Interviewer: A helical tryptophan sits among the aromatic residues of this site on a DUF6876 domain-containing protein from Bacteroidota.

The target is: MKKPDISANEFYNHFIGTENYYRYPFGLLLTDGVKAVADEEKCYWFLDAIASYQFEEKFKNREFQVWKIERIENTKFKLSATNGNNKVLVSQDIEFSDFFFSEFTIWKEGDVLLLPSEH

The starting minibinder, 93 residues long, is: MNPYEVLGLPGVPEEAVEAAERHVRRSRELARELGLEEEYREMRRELDEDPGLKDAFYRYMALQMYIEGEPPRAFHAILMHYKVVKGVYRARQ

The predicted pose of the binder on its target:
Amino acid sequence: MKKPDISANEFYNHFIGTENYYRYPFGLLLTDGVKAVADEEKCYWFLDAIASYQFEEKFKNREFQVWKIERIENTKFKLSATNGNNKVLVSQDIEFSDFFFSEFTIWKEGDVLLLPSEH
Amino acid sequence: MNPYEVLGLPGVPEEAVEAAERHVRRSRELARELGLEEEYREMRRELDEDPGLKDAFYRYMALQMYIEGEPPRAFHAILMHYKVVKGVYRARQ
Repeated sequence: MKKPDISANEFYNHFIGTENYYRYPFGLLLTDGVKAVADEEKCYWFLDAIASYQFEEKFKNREFQVWKIERIENTKFKLSATNGNNKVLVSQDIEFSDFFFSEFTIWKEGDVLLLPSEH
Repeated sequence: MNPYEVLGLPGVPEEAVEAAERHVRRSRELARELGLEEEYREMRRELDEDPGLKDAFYRYMALQMYIEGEPPRAFHAILMHYKVVKGVYRARQ
């Protein structure tokens, strides 16, 4: 059975701002929306993937980053990061994920991970 | 300084660390089901070669199991958690 072609951002677009910030390891803060999606969709691994790249030189002093996972086929995904001006900083194949949606975008602004709808 | 303090993470009970170790060890089956057994073996080799990294990783996995309310069910998730711990641990050496 094919997975639905629906973005998680569209499904969770009712998060239009945040009332709380939740501490996450490695100095990150999560908004209400990011925490909700991570809990419901079991995608904390995506947050850790984002965190793991912050040690690389090309992410130093990058105050705004656009992180995305996209379904390529079935359980295969692609993780990518850009600087908000379409400059690709990361492209990595994810050989398997059971993530339900076809796409999920998280913005990193400073130490905060947020949904685009919460900006 | 113990490896957990190096990562700046909250303390976890030793019982939770032991549960995390059991889950990571049993994750070989998860890795094999997905054709990722070589990735599992490489992770295990790195953990066995560095007891400090191993302790830091198991303590982080215990924290993740608390945050998520359940053990990670997919091996790729375990690898991503490992990648971030490895990066932080080695940057602080």

How do they meet?

Designer: All structures and outcomes here are model predictions, so experiments might show something different. That tryptophan, Trp45, lies against His76, Ala77 and Met80 of the binder's helix 5, while helix 4 reaches the target's Tyr24, Pro25, Phe26 and Tyr44.

Interviewer: Does mutating the binder's isoleucine 67 to glutamate improve recognition of the target?

Designer: No, predicted recognition worsens greatly. Ile67, in helix 4, rests on target Pro25 and Tyr44, and the variant has no reliable placement. A charge probably suits those rings poorly.

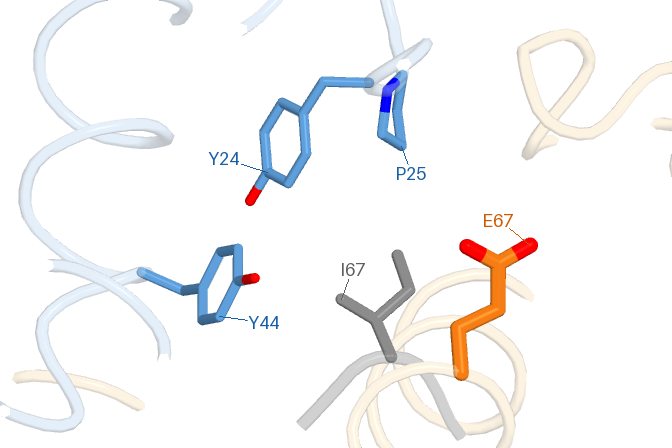
Isoleucine 67 (gray) to glutamate (orange), overlaid on the earlier pose, with target Tyr24, Pro25 and Tyr44 in blue. Here and below, any dashes link polar atoms that lie close in one sampled model; some don't hold up in repeat predictions, and the text doesn't count them.

Interviewer: Does the valine 84 to serine variant outperform the working design?

Designer: It is predicted to underperform badly. Val84, in helix 5, nestles among target Phe26, Asp48, Ala51 and Ser52. Serine yields no convincing complex, perhaps because burying its hydroxyl is costly.

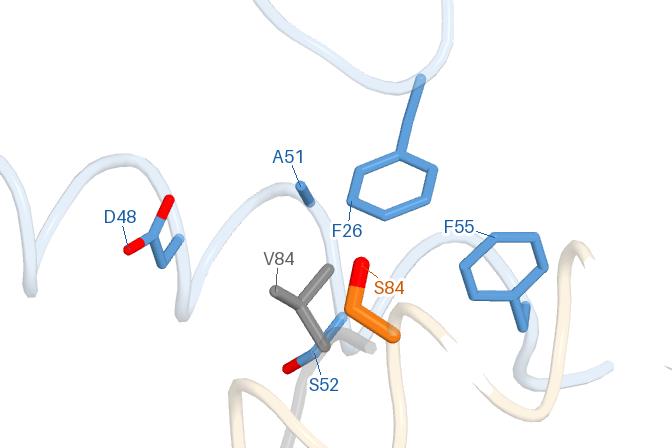
Valine 84 to serine, with target Phe26, Asp48, Ala51 and Ser52.

Interviewer: Could arginine 73 to aspartate cost the binder some grip?

Designer: Yes, the modelled grip loosens sharply, leaving the docking uncertain. This loop arginine has no lasting contact with the target, so contacts don't explain the loss.

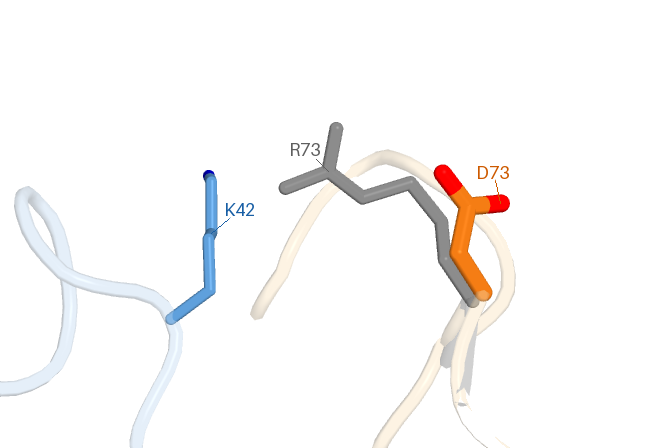
Arginine 73 to aspartate, overlaid on the earlier pose, with target Lys42.

Interviewer: Is complex formation favoured or disfavoured by valine 84 to isoleucine?

Designer: Strongly disfavoured in the prediction, with no dependable arrangement. Valine's space between target Phe26 and the helix bearing Asp48 may not admit another carbon.

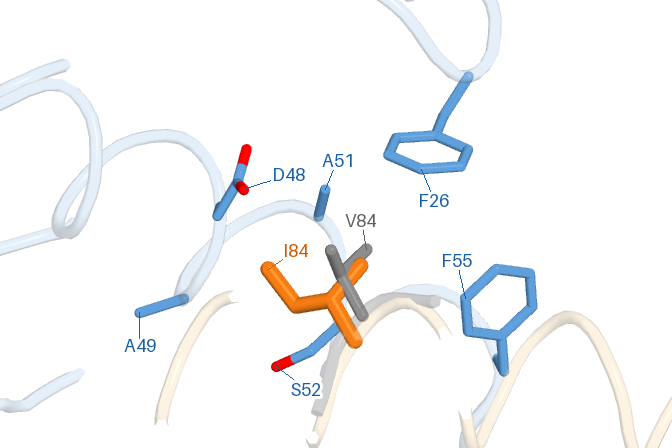
Valine 84 to isoleucine, overlaid on the earlier pose, with target Phe26, Asp48 and Ser52.

Interviewer: Does glutamate 70 to asparagine improve recognition?

Designer: No, computed recognition is far worse, and the binder finds no clear seat. This loop glutamate only grazes target Lys42, though losing its negative charge may remove a longer-range attraction.

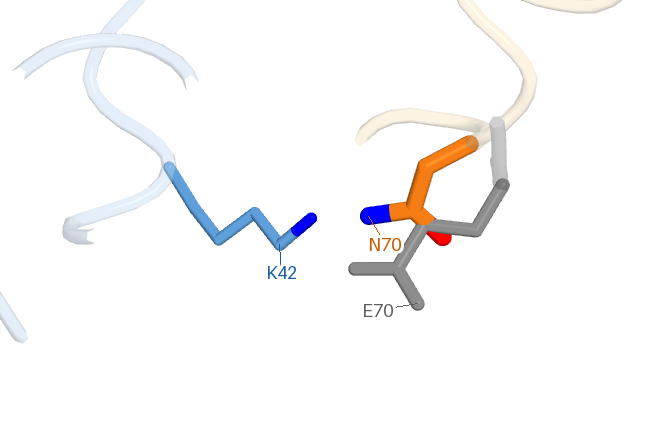
Glutamate 70 to asparagine, overlaid on the earlier pose, with target Lys42.

Interviewer: Is it fair to say histidine 76 to phenylalanine outperforms the working design?

Designer: No, predicted binding falls far short, without a trustworthy pose. His76 touches target Trp45, Ile94, Phe96 and Ser97 and hydrogen-bonds to the Phe96 backbone. Phenylalanine is larger and cannot make that bond; either could matter.

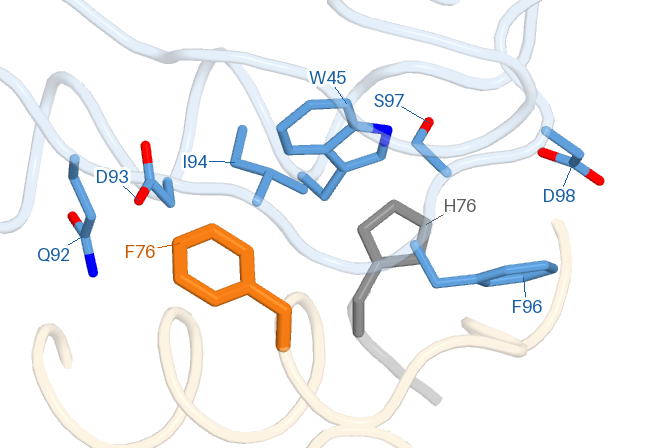
Histidine 76 to phenylalanine, with target Trp45, Ile94, Phe96 and Ser97.

Interviewer: Could valine 84 to lysine loosen the grip?

Designer: Yes, severely in the model, and no credible complex remains. A long, charged chain probably fits poorly where valine meets target Phe26 and Ala51, even with Asp48 nearby.

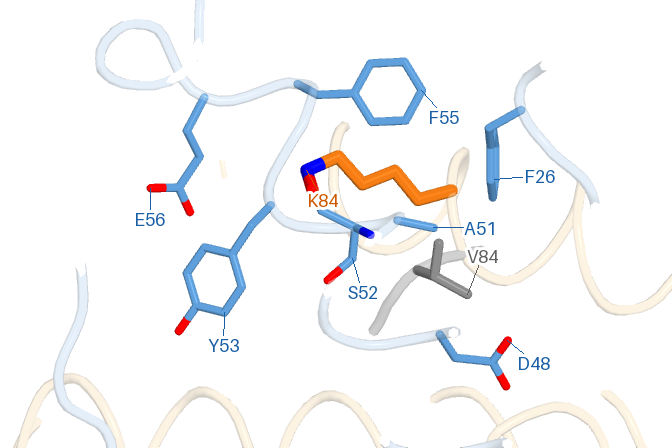
Valine 84 to lysine, with target Phe26, Asp48, Ala51 and Ser52.

Interviewer: Does valine 84 to alanine favour or disfavour the complex?

Designer: It is predicted to favour it, and this becomes the working design. Alanine keeps target Phe26 and Asp48 while releasing Ala51 and Ser52. Binder Tyr60 and Glu68 gain hydrogen bonds to target Tyr24 and the Tyr44 backbone, respectively, although binder His76 lets go of Phe96 and Ser97. A smaller nonpolar group may let the helices settle better.

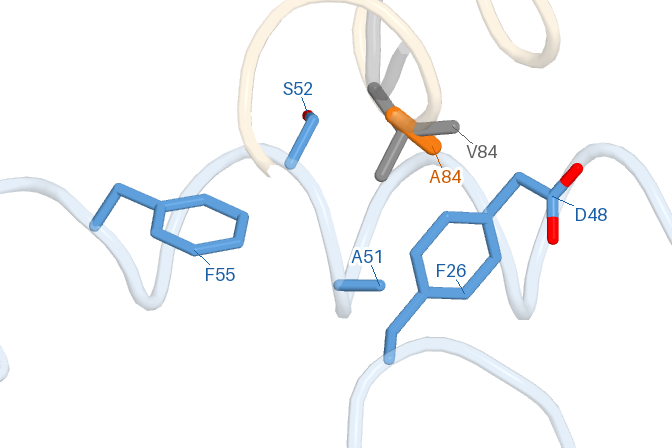
Valine 84 to alanine, with target Phe26, Asp48, Ala51 and Ser52.

Interviewer: Does alanine 84 to aspartate confer better recognition?

Designer: No, expected recognition drops steeply, with no settled placement. Alanine lies against target Asp48, so aspartate would probably force like charges together.

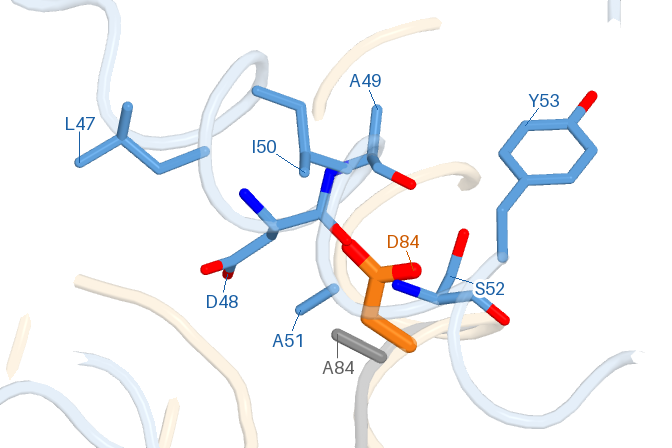
Alanine 84 to aspartate, overlaid on the earlier pose, with target Asp48, Ala51 and Ser52.

Interviewer: Does glutamate 68 to aspartate outperform the working design?

Designer: It underperforms heavily in the model, and its docking is unreliable. Glu68, in helix 4, touches target Lys42 and Tyr44 and hydrogen-bonds to the latter's backbone. A shorter chain may not reach in this arrangement.

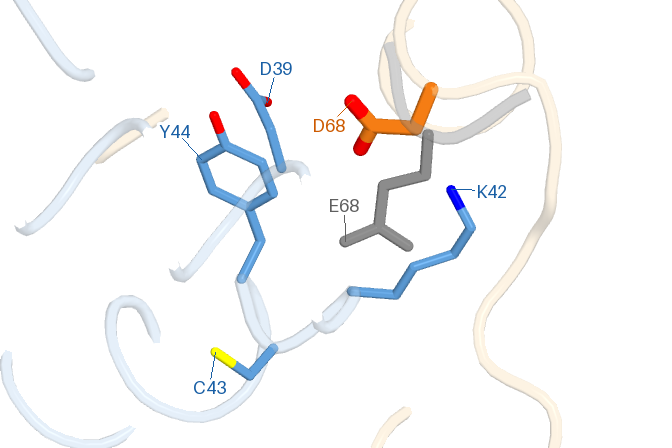
Glutamate 68 to aspartate, overlaid on the earlier pose, with target Asp39, Lys42 and Tyr44.

Interviewer: Could histidine 81 to alanine cost some grip?

Designer: Yes, much of the predicted grip goes, along with any definite pose. His81, in helix 5, leans on target Tyr44 and Trp45 and hydrogen-bonds to Asp48. A methyl group presumably fills neither role.

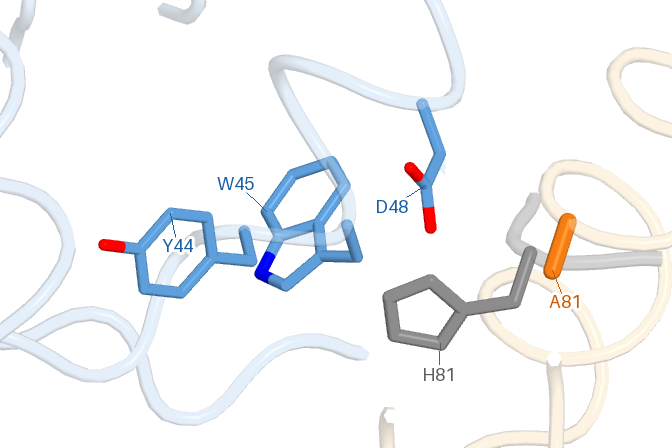
Histidine 81 to alanine, with target Tyr44, Trp45 and Asp48.

Interviewer: Is complex formation favoured or disfavoured by glycine 87 to arginine?

Designer: Strongly favoured, by prediction, and the mutation is kept. Glycine, in helix 5, merely brushes target Phe55; arginine hydrogen-bonds to Ser52 and Tyr53 and forms a salt bridge with Glu56. The binder shifts, and its Glu70 pairs with target Lys42 as its Glu68 leaves that lysine.

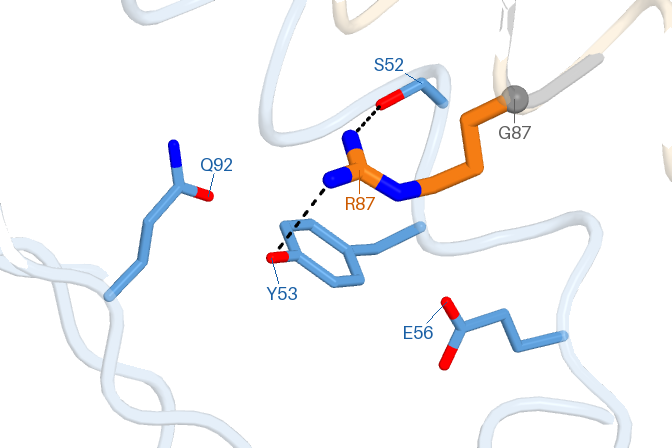
Glycine 87 to arginine, the earlier binder overlaid on the new pose, with target Ser52, Tyr53 and Glu56.

Interviewer: With Arg87 in place, does glutamate 68 to aspartate improve recognition?

Designer: No, predicted recognition is about the same, so glutamate stays. Aspartate keeps target Tyr44 and pairs with Lys42, but approaches the negative Asp39. The contrast with the earlier step suggests that Arg87's anchoring makes this position more forgiving.

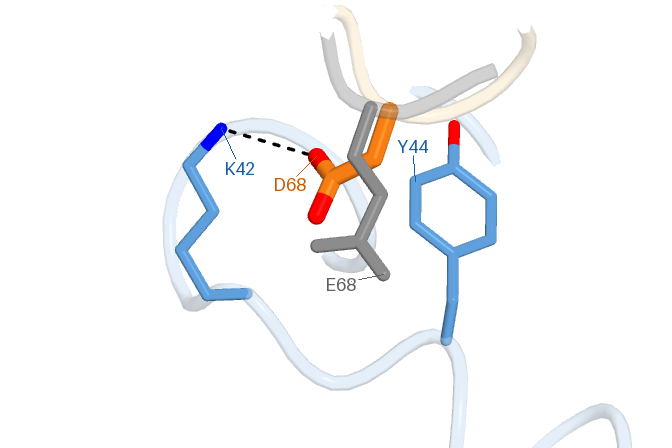
Glutamate 68 to aspartate, with target Lys42 and Tyr44.

Interviewer: Does valine 88 to phenylalanine beat the working design?

Designer: No, it underperforms in computed binding. Val88, in helix 5, fits against target Phe26, Ser52 and Phe55. Phenylalanine keeps both aromatic neighbours but loses Ser52, perhaps being too bulky to sit as snugly.

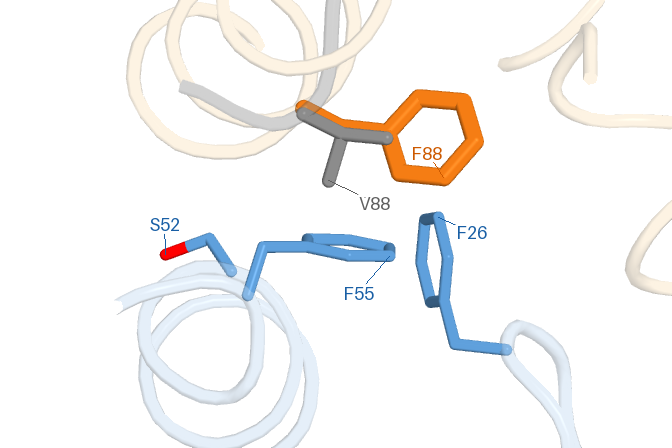
Valine 88 to phenylalanine, with target Phe26, Ser52 and Phe55.

Interviewer: Could arginine 92 to phenylalanine weaken the grip?

Designer: No, the modelled grip tightens, and Phe92 joins the working design. Arginine, at the end of helix 5, has no steady partner, whereas the ring lies against target Phe55, probably shielding it from water. Binder Val6 also gains contact with Phe55 and a backbone hydrogen bond with target Phe26, while binder Leu9 leaves Pro25.

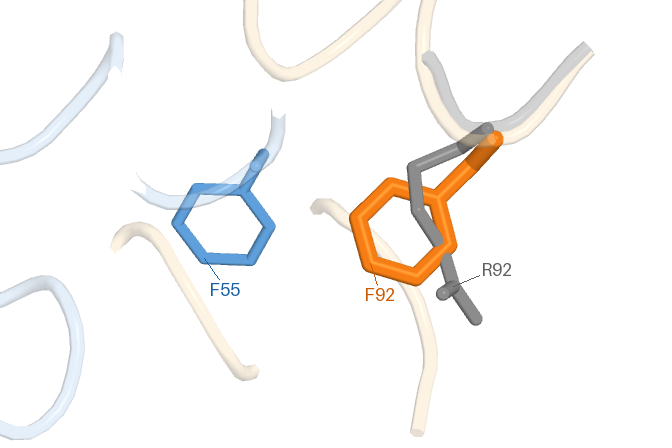
Arginine 92 to phenylalanine, with target Phe55.

Interviewer: Does arginine 87 to alanine favour or disfavour the complex?

Designer: It is predicted to disfavour it greatly. Alanine still touches target Ser52, but the hydrogen bonds and the Glu56 salt bridge vanish. Since alanine suits helices well, arginine's advantage over glycine probably lies in those polar contacts.

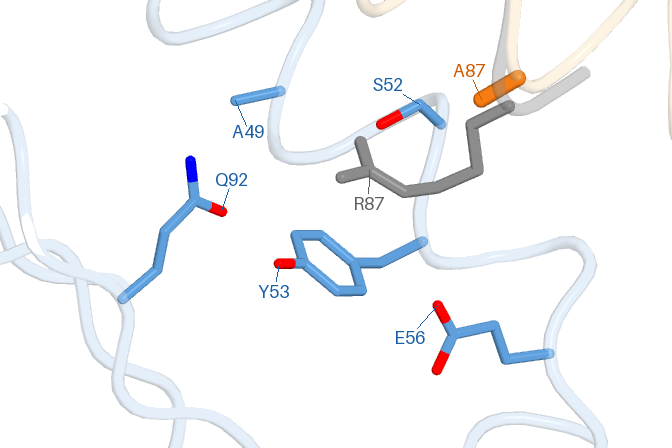
Arginine 87 to alanine, with target Ser52, Tyr53 and Glu56.

Interviewer: Does histidine 81 to arginine improve recognition?

Designer: No, predicted recognition worsens. Arginine makes a salt bridge with target Asp48 but gives up histidine's packing against Tyr44 and Trp45. The charge pair apparently cannot make up for the ring.

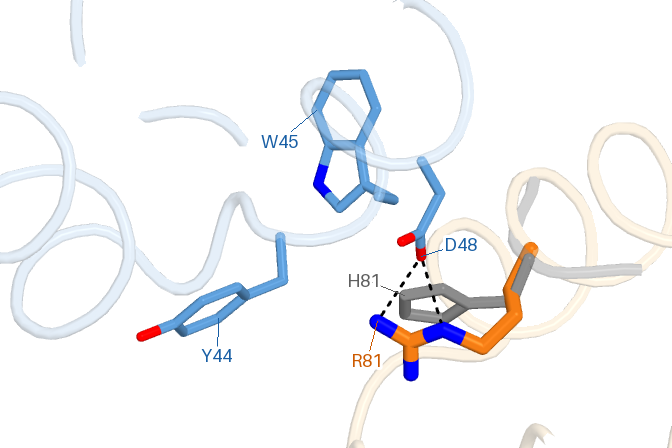
Histidine 81 to arginine, with target Tyr44, Trp45 and Asp48.

Interviewer: Does glutamine 64 to tyrosine outperform the working design?

Designer: No, its computed binding is far worse. Gln64, in helix 4, hydrogen-bonds to target Tyr24. Tyrosine instead rests on target Tyr44, which binder Ile67 no longer touches, suggesting that the ring crowds out its neighbour.

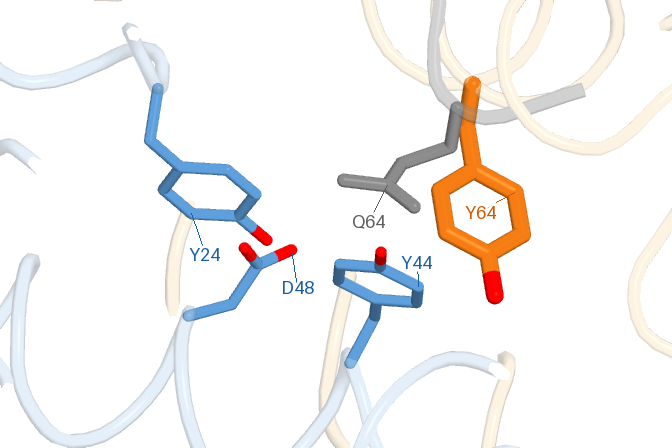
Glutamine 64 to tyrosine, with target Tyr24, Tyr44 and Asp48.

Interviewer: Could leucine 34 to phenylalanine cost any grip?

Designer: No, the expected grip stays much as before, and leucine remains. Both side chains reach target Phe96 from helix 2, so either hydrophobic group seems adequate.

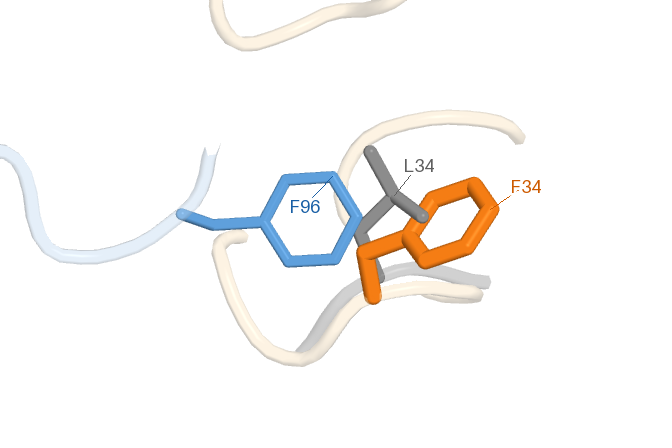
Leucine 34 to phenylalanine, with target Phe96.

Interviewer: Which design comes out best overall?

Designer: The one combining Ala84, Arg87 and Phe92, predicted to bind far better than the start, with a confidently modelled interface.

Its sequence is: MNPYEVLGLPGVPEEAVEAAERHVRRSRELARELGLEEEYREMRRELDEDPGLKDAFYRYMALQMYIEGEPPRAFHAILMHYKAVKRVYRAFQ

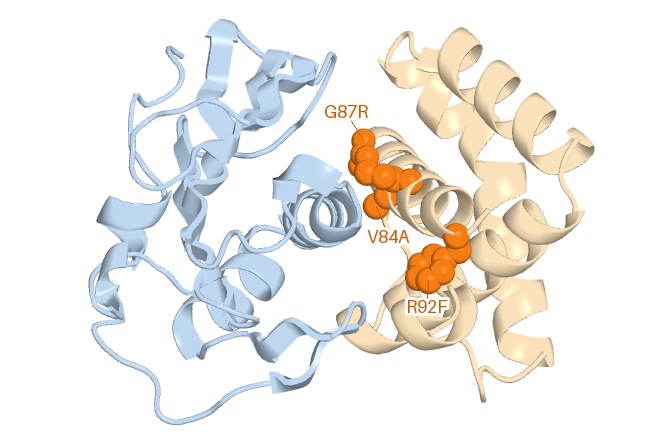
The whole final complex, target pale blue and binder pale orange, with side chains that differ from the start as orange spheres.

Interviewer: What does this target want from a binder?

Designer: The predictions favour a binder helix with histidines at 76 and 81, both touching target Trp45 while hydrogen-bonding nearby. They prefer a tiny nonpolar residue at 84 facing Asp48, arginine at 87 for Ser52, Tyr53 and Glu56, and compact valine at 88 plus an aromatic ring at 92 for Phe55.

Alongside that helix, they favour glutamine at 64 for target Tyr24, hydrophobic isoleucine at 67 for Pro25 and Tyr44, and a negative charge at 70 near Lys42. They argue against bulk or polarity at 84, large rings at 64 or 88, acids at 67 or 73, and trading a well-packed histidine for a salt bridge.